# Designing a minibinder for a GrpB family protein

The target is a GrpB family protein from Microbacteriaceae.

Target sequence: MRADLGLRRGIVDIAPASDSWARAFVDVHATLASNAPASVIAIEHIGSTSVPGLDAKPILDVLIGVRSGAEMSSLDDWLIGHGMLLRGNADGIRPDRMYGYELEPMIRLANVHVLEHGDADWRRYLAFRNHLRTNPADRDAYGILKRRLAAQHPDDRLAYIDGKESFILPRRGR

Starting binder: GIEDIDFNIENLEDFIEYLYEEKKKGKINLKEVKKLLEEYLEIKNIKLIYEVDDLIDKYFSFLTIF

Computed backbone of the complex, before any changes:
């Protein structure tokens, strides 16, 4: 499961597409779902590792949909209990929560994102994933783009992210 | 560009949304967003318990996930 996952924070490295990523998500889903709070509506595999045949940074992205934004912080004990590290909540400024799962400090295996189920961002994450899953030409073009950007910016994560924008935004819906 | 940035915005989230709109207009890139966030945090004396990249991931997350 972890054999094909893991990247040091700040490094841009694109791994060849691996069937093990989907299998790792199946295991993560089963583990989380086994004791999920009642407020959890869905647990989805998102991001590039959720698209078969797409080369990607070897980090799972997991999207958890909750019934209501007011219930997001109630997931902390559940996710921390599974070894997640709470990230990116500047004192409740945004309704979403982010967690990381690391093999050891700075080696990220998965990012976990919590959103209200069915909101605009929930739909956009799934729409872009579904687009790439059903459009092999775009999937392959995106893989080529990401490898080019990684070669150009191997230690400049933000330049890598910036270079993807013009591909992503037209293909994610509104 | 950067000299036109309004650092008087009181709320961190509102400042981040302001930077998002400036980036969407093409006035700044993500590296400049990071520098401006760091400057804002220093001006407002805000101490984060996480990294500035975590804020970028949170608010620009669609671009960062894929």
């Amino acid at each position: 499961m972890r054999a094909d996952l893991g990247l040091r924070r700040g490094i841009v490295d694109i791994a060849p597409a691996s069937d093990s990523w989907a299998r790792a998500f199946v295991d993560v889903h089963a583990t989380l779902a086994s004791n999920a709070p009642a407020s959890v509506i869905a647990i989805e595999h998102i991001g590039s590792t959720s698209v078969p045949g797409l080369d990607a940074k070897p980090i799972l992205d997991v999207l958890i949909g909750v019934r209501s934004g007011a219930e997001m912080s109630s997931l902390d004990d559940w996710l921390i209990g599974h070894g997640m590290l709470l990230r990116g909540n500047a004192d409740g400024i945004r309704p979403d929560r982010m967690y990381g799962y690391e093999l050891e400090p700075m080696i990220r295996l998965a990012n976990v994102h919590v959103l209200e189920h069915g909101d605009a961002d929930w739909r956009r994450y799934l729409a872009f994933r579904n687009h790439l899953r059903t459009n092999p030409a775009d999937r392959d073009a995106y893989g080529i783009l990401k490898r080019r950007l990684a070669a150009q910016h191997p230690d400049d994560r933000l330049a890598y992210i910036d270079g993807k924008e013009s591909f992503i935004l037209p293909r994610r819906g509104r | 560009g950067i000299e036109d940035i309004d650092f008087n915005i009181e709320n961190l989230e509102d400042f981040i949304e302001y930077l998002y709109e400036e980036k969407k207009k093409g006035k700044i890139n993500l590296k400049e967003v990071k520098k401006l966030l760091e400057e804002y945090l220093e001006i407002k004396n805000i101490k984060l318990i996480y990294e500035v990249d975590d804020l970028i991931d949170k608010y620009f997350s669609f671009l960062t996930i894929f």

All structures and binding changes here are computational predictions, not measurements.

## Round 1: Y50→I, I56→R, Y59→Q

Q: Where do these binder replacements rank against the starting design?

A: Far below it in predicted binding. Originally, Y50 rests on target G88 and N89, I56 on target L158, and Y59 on target R94. The variant cannot be placed reliably, so the starting design stays.

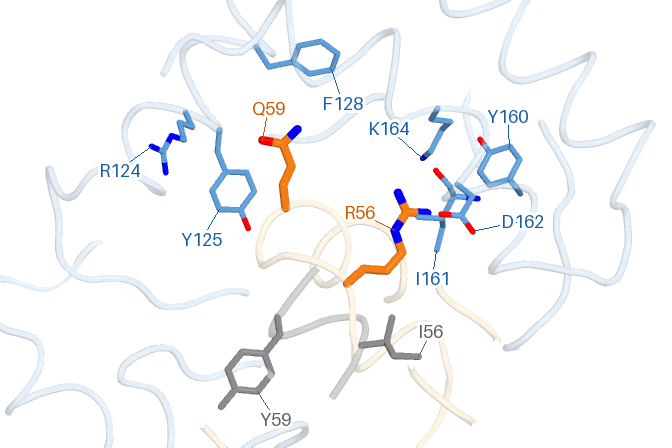
Y59→Q and I56→R overlaid on the earlier pose near target Y125 and I161, with old side chains gray, new ones orange and target residues blue. Each close-up shows one of several predicted models, with close polar atoms joined by dashes; the text follows the consensus of the predictions, so the two can differ.

## Round 2: E17→K, L30→M, T64→S

Q: Is the binder worse after these replacements?

A: Yes, it is predicted to bind far worse. E17→K reverses a charge paired with target R94, while L30 and T64 both originally touch target I161. Either repulsion or disturbed packing could contribute, but the new pose is uncertain.

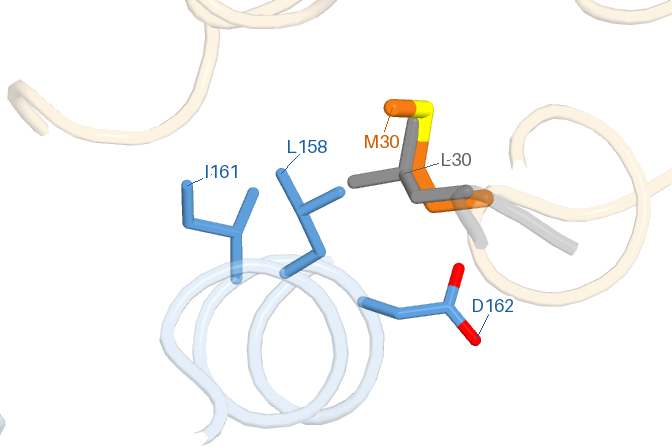
L30→M beside target L158, I161 and D162.

## Round 3: L30→F, K58→F, T64→S

Q: Do these replacements disrupt association with the target?

A: Yes, severely, in the model. Rigid rings may fit poorly where L30 meets target L158, I161 and D162, or where K58 meets target D96. No dependable pose emerges, and T64→S could also be responsible.

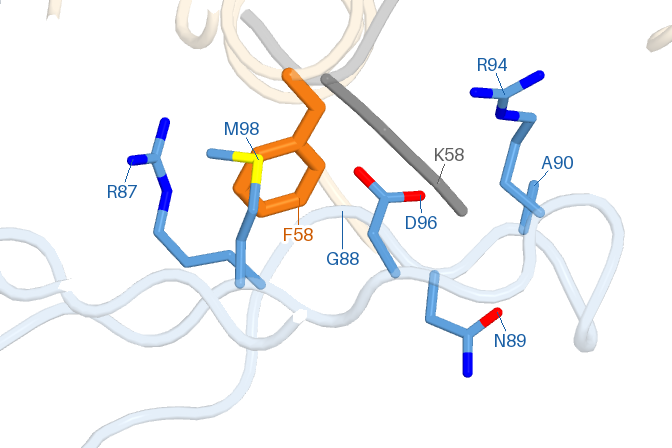
K58→F overlaid on the earlier pose near target R94, D96 and M98.

## Round 4: K31→Y, L63→Y, F66→H

Q: How does this variant rank against the starting design?

A: Below it in computed binding. Tyrosine cannot keep K31's salt bridge to target D156, and histidine is more polar than F66, which nestles against target Y125, F128 and Y142. L63, beside target E165, also grows. An uncertain pose leaves the cause open.

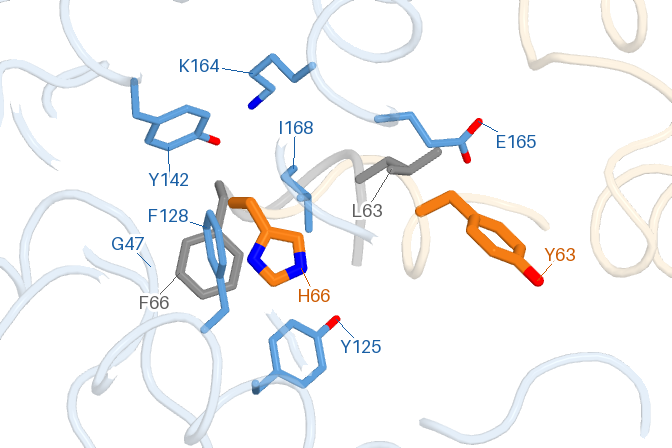
F66→H and L63→Y with target F128, Y142 and E165.

## Round 5: Y59→R

Q: Does this replacement make a worse binder?

A: No, predicted binding improves, and R59 is carried forward. Y59 touches target R94; arginine also reaches target I93, as binder I16 and K58 now do. This added packing may outweigh placing like charges together and losing binder E17's salt bridge to target R94.

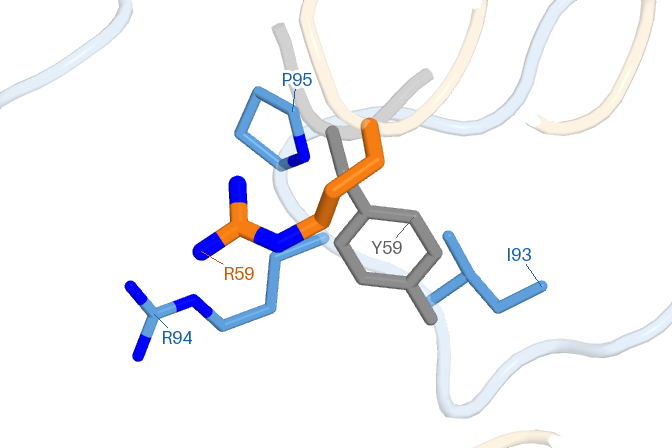
Y59→R beside target I93, R94 and P95.

## Round 6: E13→Q, K58→Q, F66→W

Q: Is association disrupted by these replacements?

A: No, modelled association strengthens, and all three are kept. The larger W66 ring gains packing against target S48 and L132 while leaving Y125. Q58 adds a hydrogen bond to target I93's backbone, and Q13 moves from target G92 to D91 and I93. Tryptophan may fill its site better, but no replacement can be credited alone.

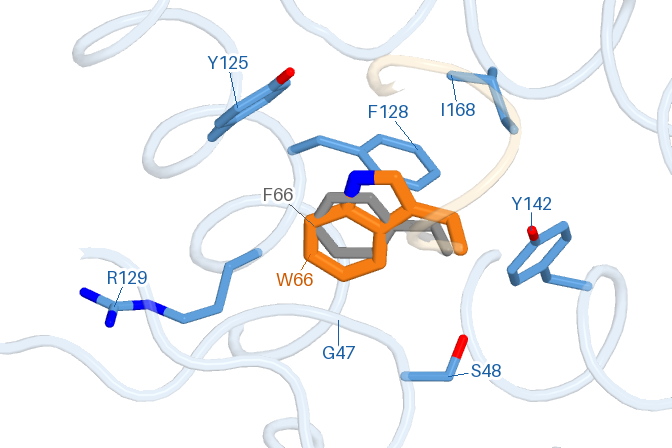
F66→W among target S48, Y125, F128 and Y142.

## Round 7: K23→G, Y50→I, R59→Y

Q: Where does this variant stand against the best design so far?

A: Far below it in predicted binding, with no trustworthy pose. Glycine removes K23's salt bridges to target D162 and E165 and may loosen the first helix. The Y50 ring along target L86 to N89 also disappears, and round 5 is undone.

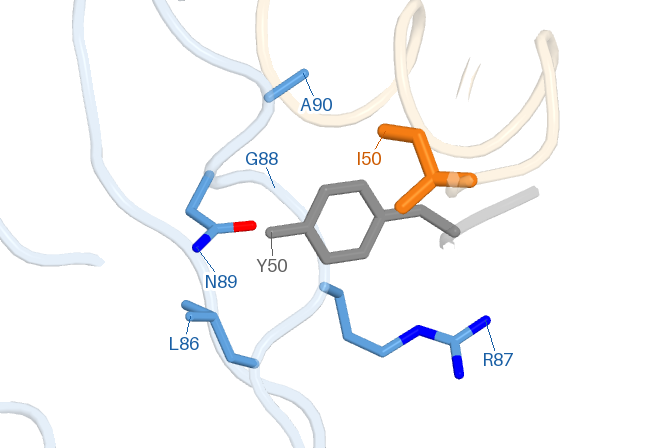
Y50→I beside target L86 through A90.

## Round 8: E51→D, Q58→H, W66→F

Q: Is this binder worse than the best design so far?

A: Yes, it is expected to bind much more weakly. D51 keeps the salt bridge to target R9, but F66 loses target L132, and H58 bonds to the target backbone at R87 instead of I93 and D96. Binder K23 also trades target D162 and E165 for D156. Any of these shifts could matter.

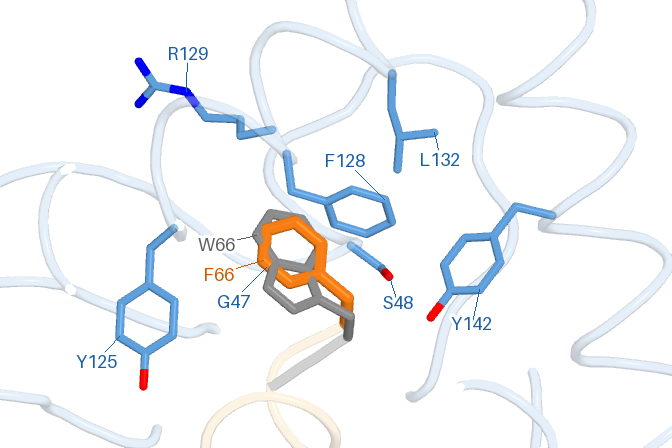
W66→F among target Y125, F128 and L132.

## Round 9: L30→R, R59→Y, W66→G

Q: Do these replacements disturb association?

A: Yes, greatly, according to the prediction. Glycine removes the ring lying against target F128, L132 and Y142, R30 brings charge toward hydrophobic target L158 and I161, and position 59 reverts. Lost nonpolar packing is plausible, though the pose is unresolved.

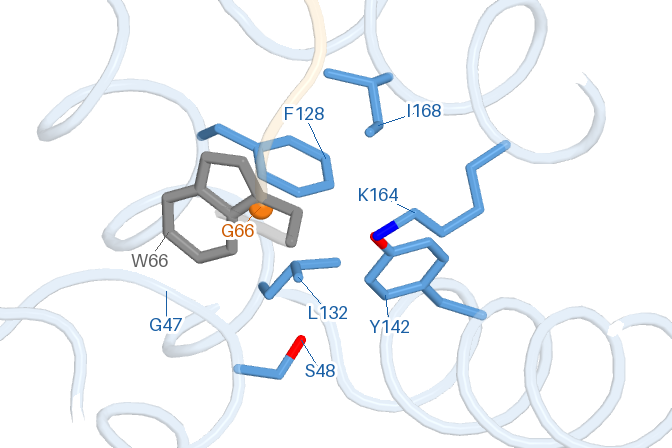
W66→G among target F128, L132 and Y142.

## Round 10: Y50→F

Q: How does this variant rank against the best design so far?

A: About level in predicted binding, so Y50 stays. Phenylalanine still touches target G88 and N89 but leaves L86 and R87, suggesting that the hydroxyl and those extra contacts contribute little.

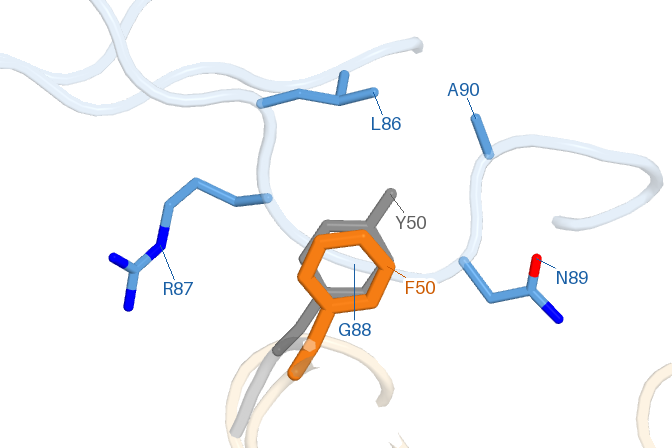
Y50→F beside target L86 through A90.

## Round 11: Q13→Y, D53→Y

Q: Is the binder worse with these tyrosines?

A: Yes, computed binding is far worse. D53→Y removes the charge paired with target R157, and Q13→Y adds bulk near target D91 and I93. Either could be costly; the variant's placement is too uncertain to say.

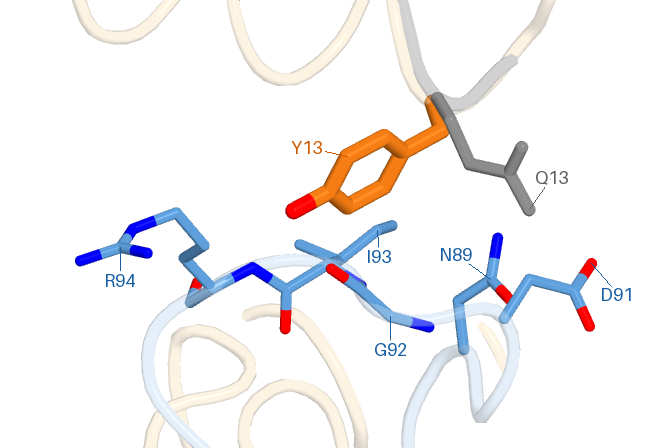
Q13→Y overlaid on the earlier pose near target D91 and I93.

## Round 12: Q58→F, S61→M

Q: Does this pair disrupt association?

A: Yes, predicted association weakens sharply. Both new side chains touch the target, but Q58's hydrogen bonds to the backbone of target I93 and D96 vanish, as does S61's to target Y125. Nonpolar contact apparently cannot replace these polar links.

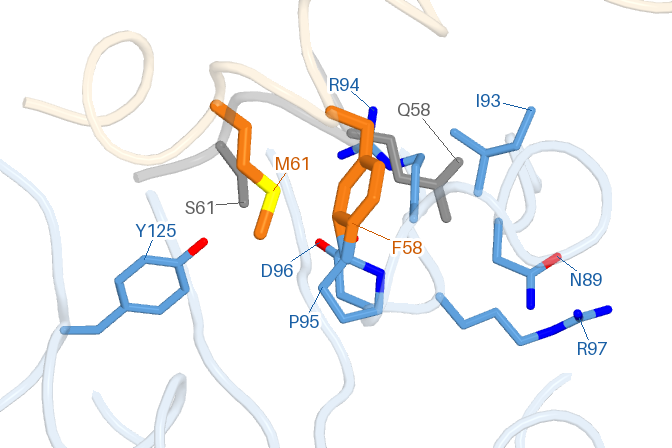
Q58→F and S61→M with target I93, D96 and Y125.

## Round 13: K23→G, L30→R

Q: Where does this pair rank against the best design so far?

A: Far below it in modelled binding, without a reliable pose. K23 pairs with target D162 and E165, and L30 covers target L158 and I161, so the replacements probably weaken the hold on the same target helix.

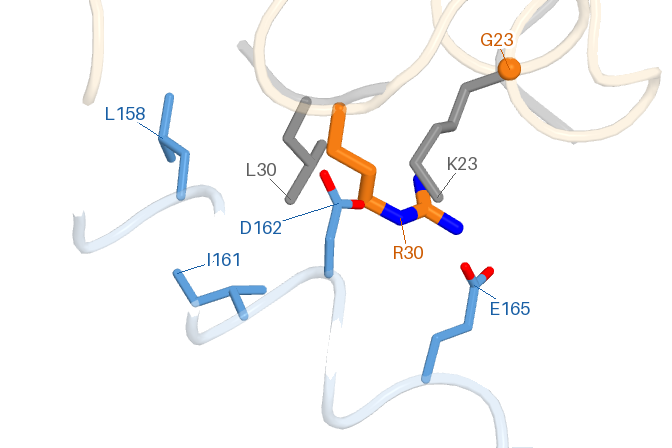
L30→R and K23→G overlaid on the earlier pose near target L158, I161, D162 and E165.

## Round 14: L63→H

Q: Does histidine here make a worse binder?

A: Yes, far worse by prediction. Leucine fits against target I161, E165 and I168, and its backbone hydrogen-bonds to target K164. Histidine only grazes this helix, and binder S61 loses its bond to target Y125. The site seems to prefer an aliphatic side chain to a polar ring.

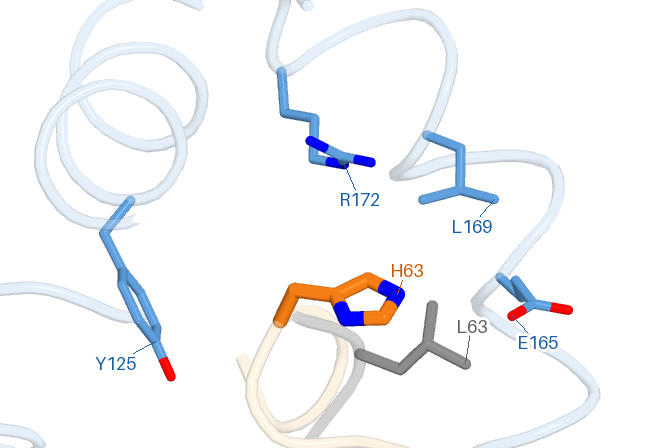
L63→H near target E165, L169 and R172, with the old binder overlaid on the new pose.

## Round 15: S61→A

Q: Does this replacement disrupt association?

A: Yes, strongly, in the model. Alanine lacks the hydroxyl that bonds to target Y125 and makes only glancing contact. This isolated replacement suggests that the hydrogen bond matters, consistent with round 12.

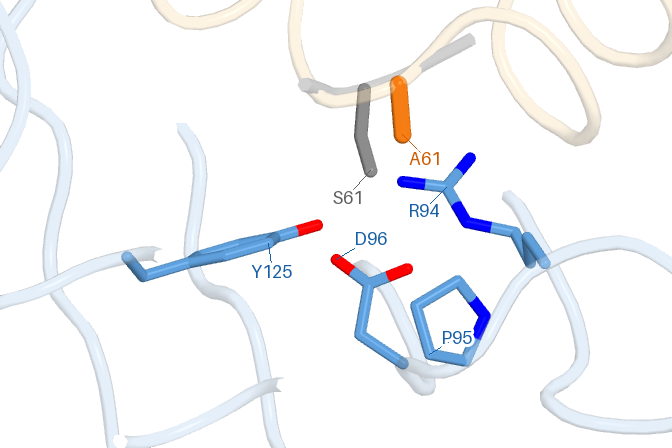
S61→A near target R94, D96 and Y125.

## Round 16: I49→K, E51→K

Q: How does this variant rank against the best design so far?

A: Above it in predicted binding, and both lysines are kept. Position 49 has no lasting target contact before or after, while K51 gives up the salt bridge to target R9 and merely brushes target M106. The contacts do not explain the gain.

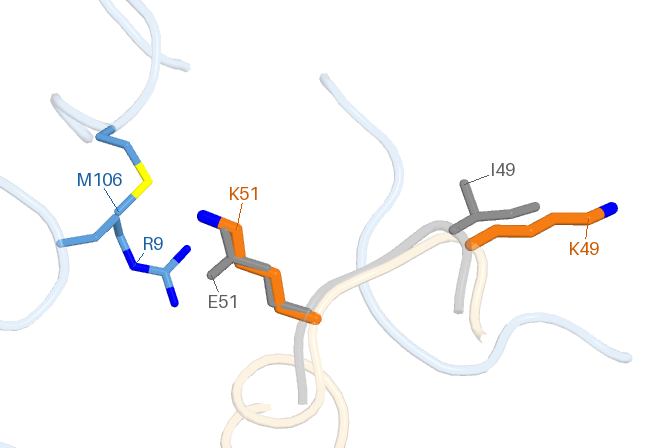
E51→K and I49→K with target R9 and M106.

## Round 17: I56→R, D57→S, S61→R

Q: Is the binder worse after these replacements?

A: Yes, expected binding is far worse, and no clear pose emerges. I56 rests on target L158, D57 pairs with target R87 and R157, and S61 bonds to target Y125. Round 15 suggests that losing the serine could be enough.

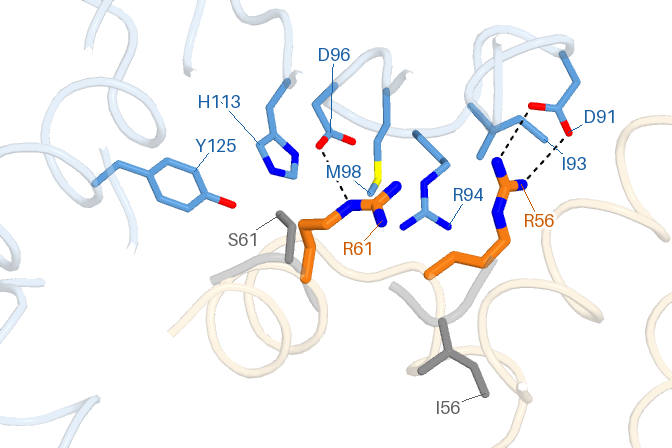
S61→R and I56→R with target D96, M98 and Y125.

## The resulting design

The overall best comes from round 16 and is predicted to bind far better than the start. It carries E13→Q, I49→K, E51→K, K58→Q, Y59→R and F66→W.

Final binder: GIEDIDFNIENLQDFIEYLYEEKKKGKINLKEVKKLLEEYLEIKNIKLKYKVDDLIDQRFSFLTIW

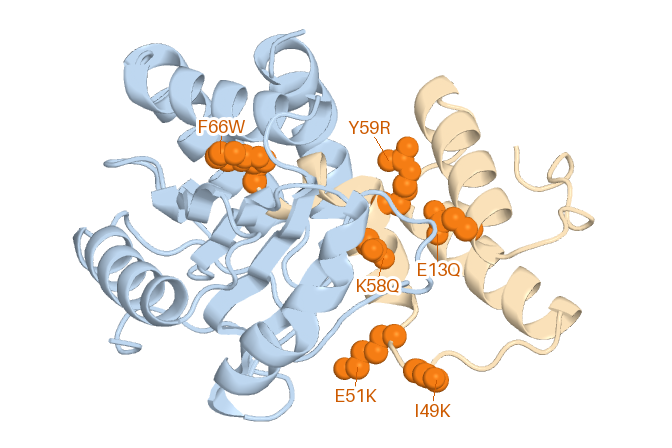
The final complex, with the target pale blue, the binder pale orange and side chains differing from the start as orange spheres.

## What this target wants

The predictions favor a hydrophobic binder tail: W66 against target F128, L132 and Y142, and aliphatic L63 against target E165 and I168. Binder F62 and I65 both touch target Y125, though neither is varied. Nearby, small, polar S61 has direct support as that tyrosine's partner, while Q58's bonding to the target backbone is supported only by combined replacements.

Combined replacements also point to nonpolar L30 and I56 on target L158, and to complementary charges: binder K23 with target D162 and E165, and binder D53 and D57 with target R157. Not every salt bridge is needed, since those of binder E17 and E51 vanish in designs predicted to improve. Position 50 accepts tyrosine or phenylalanine. Arginine is favored over tyrosine at 59, although it has no steady contact in the final complex.

Above all, the predictions argue against removing the hydroxyl at 61 or placing histidine at 63. Less directly, they discourage shrinking W66, putting charge at 30 or 56, and stripping it from 23, 53 or 57.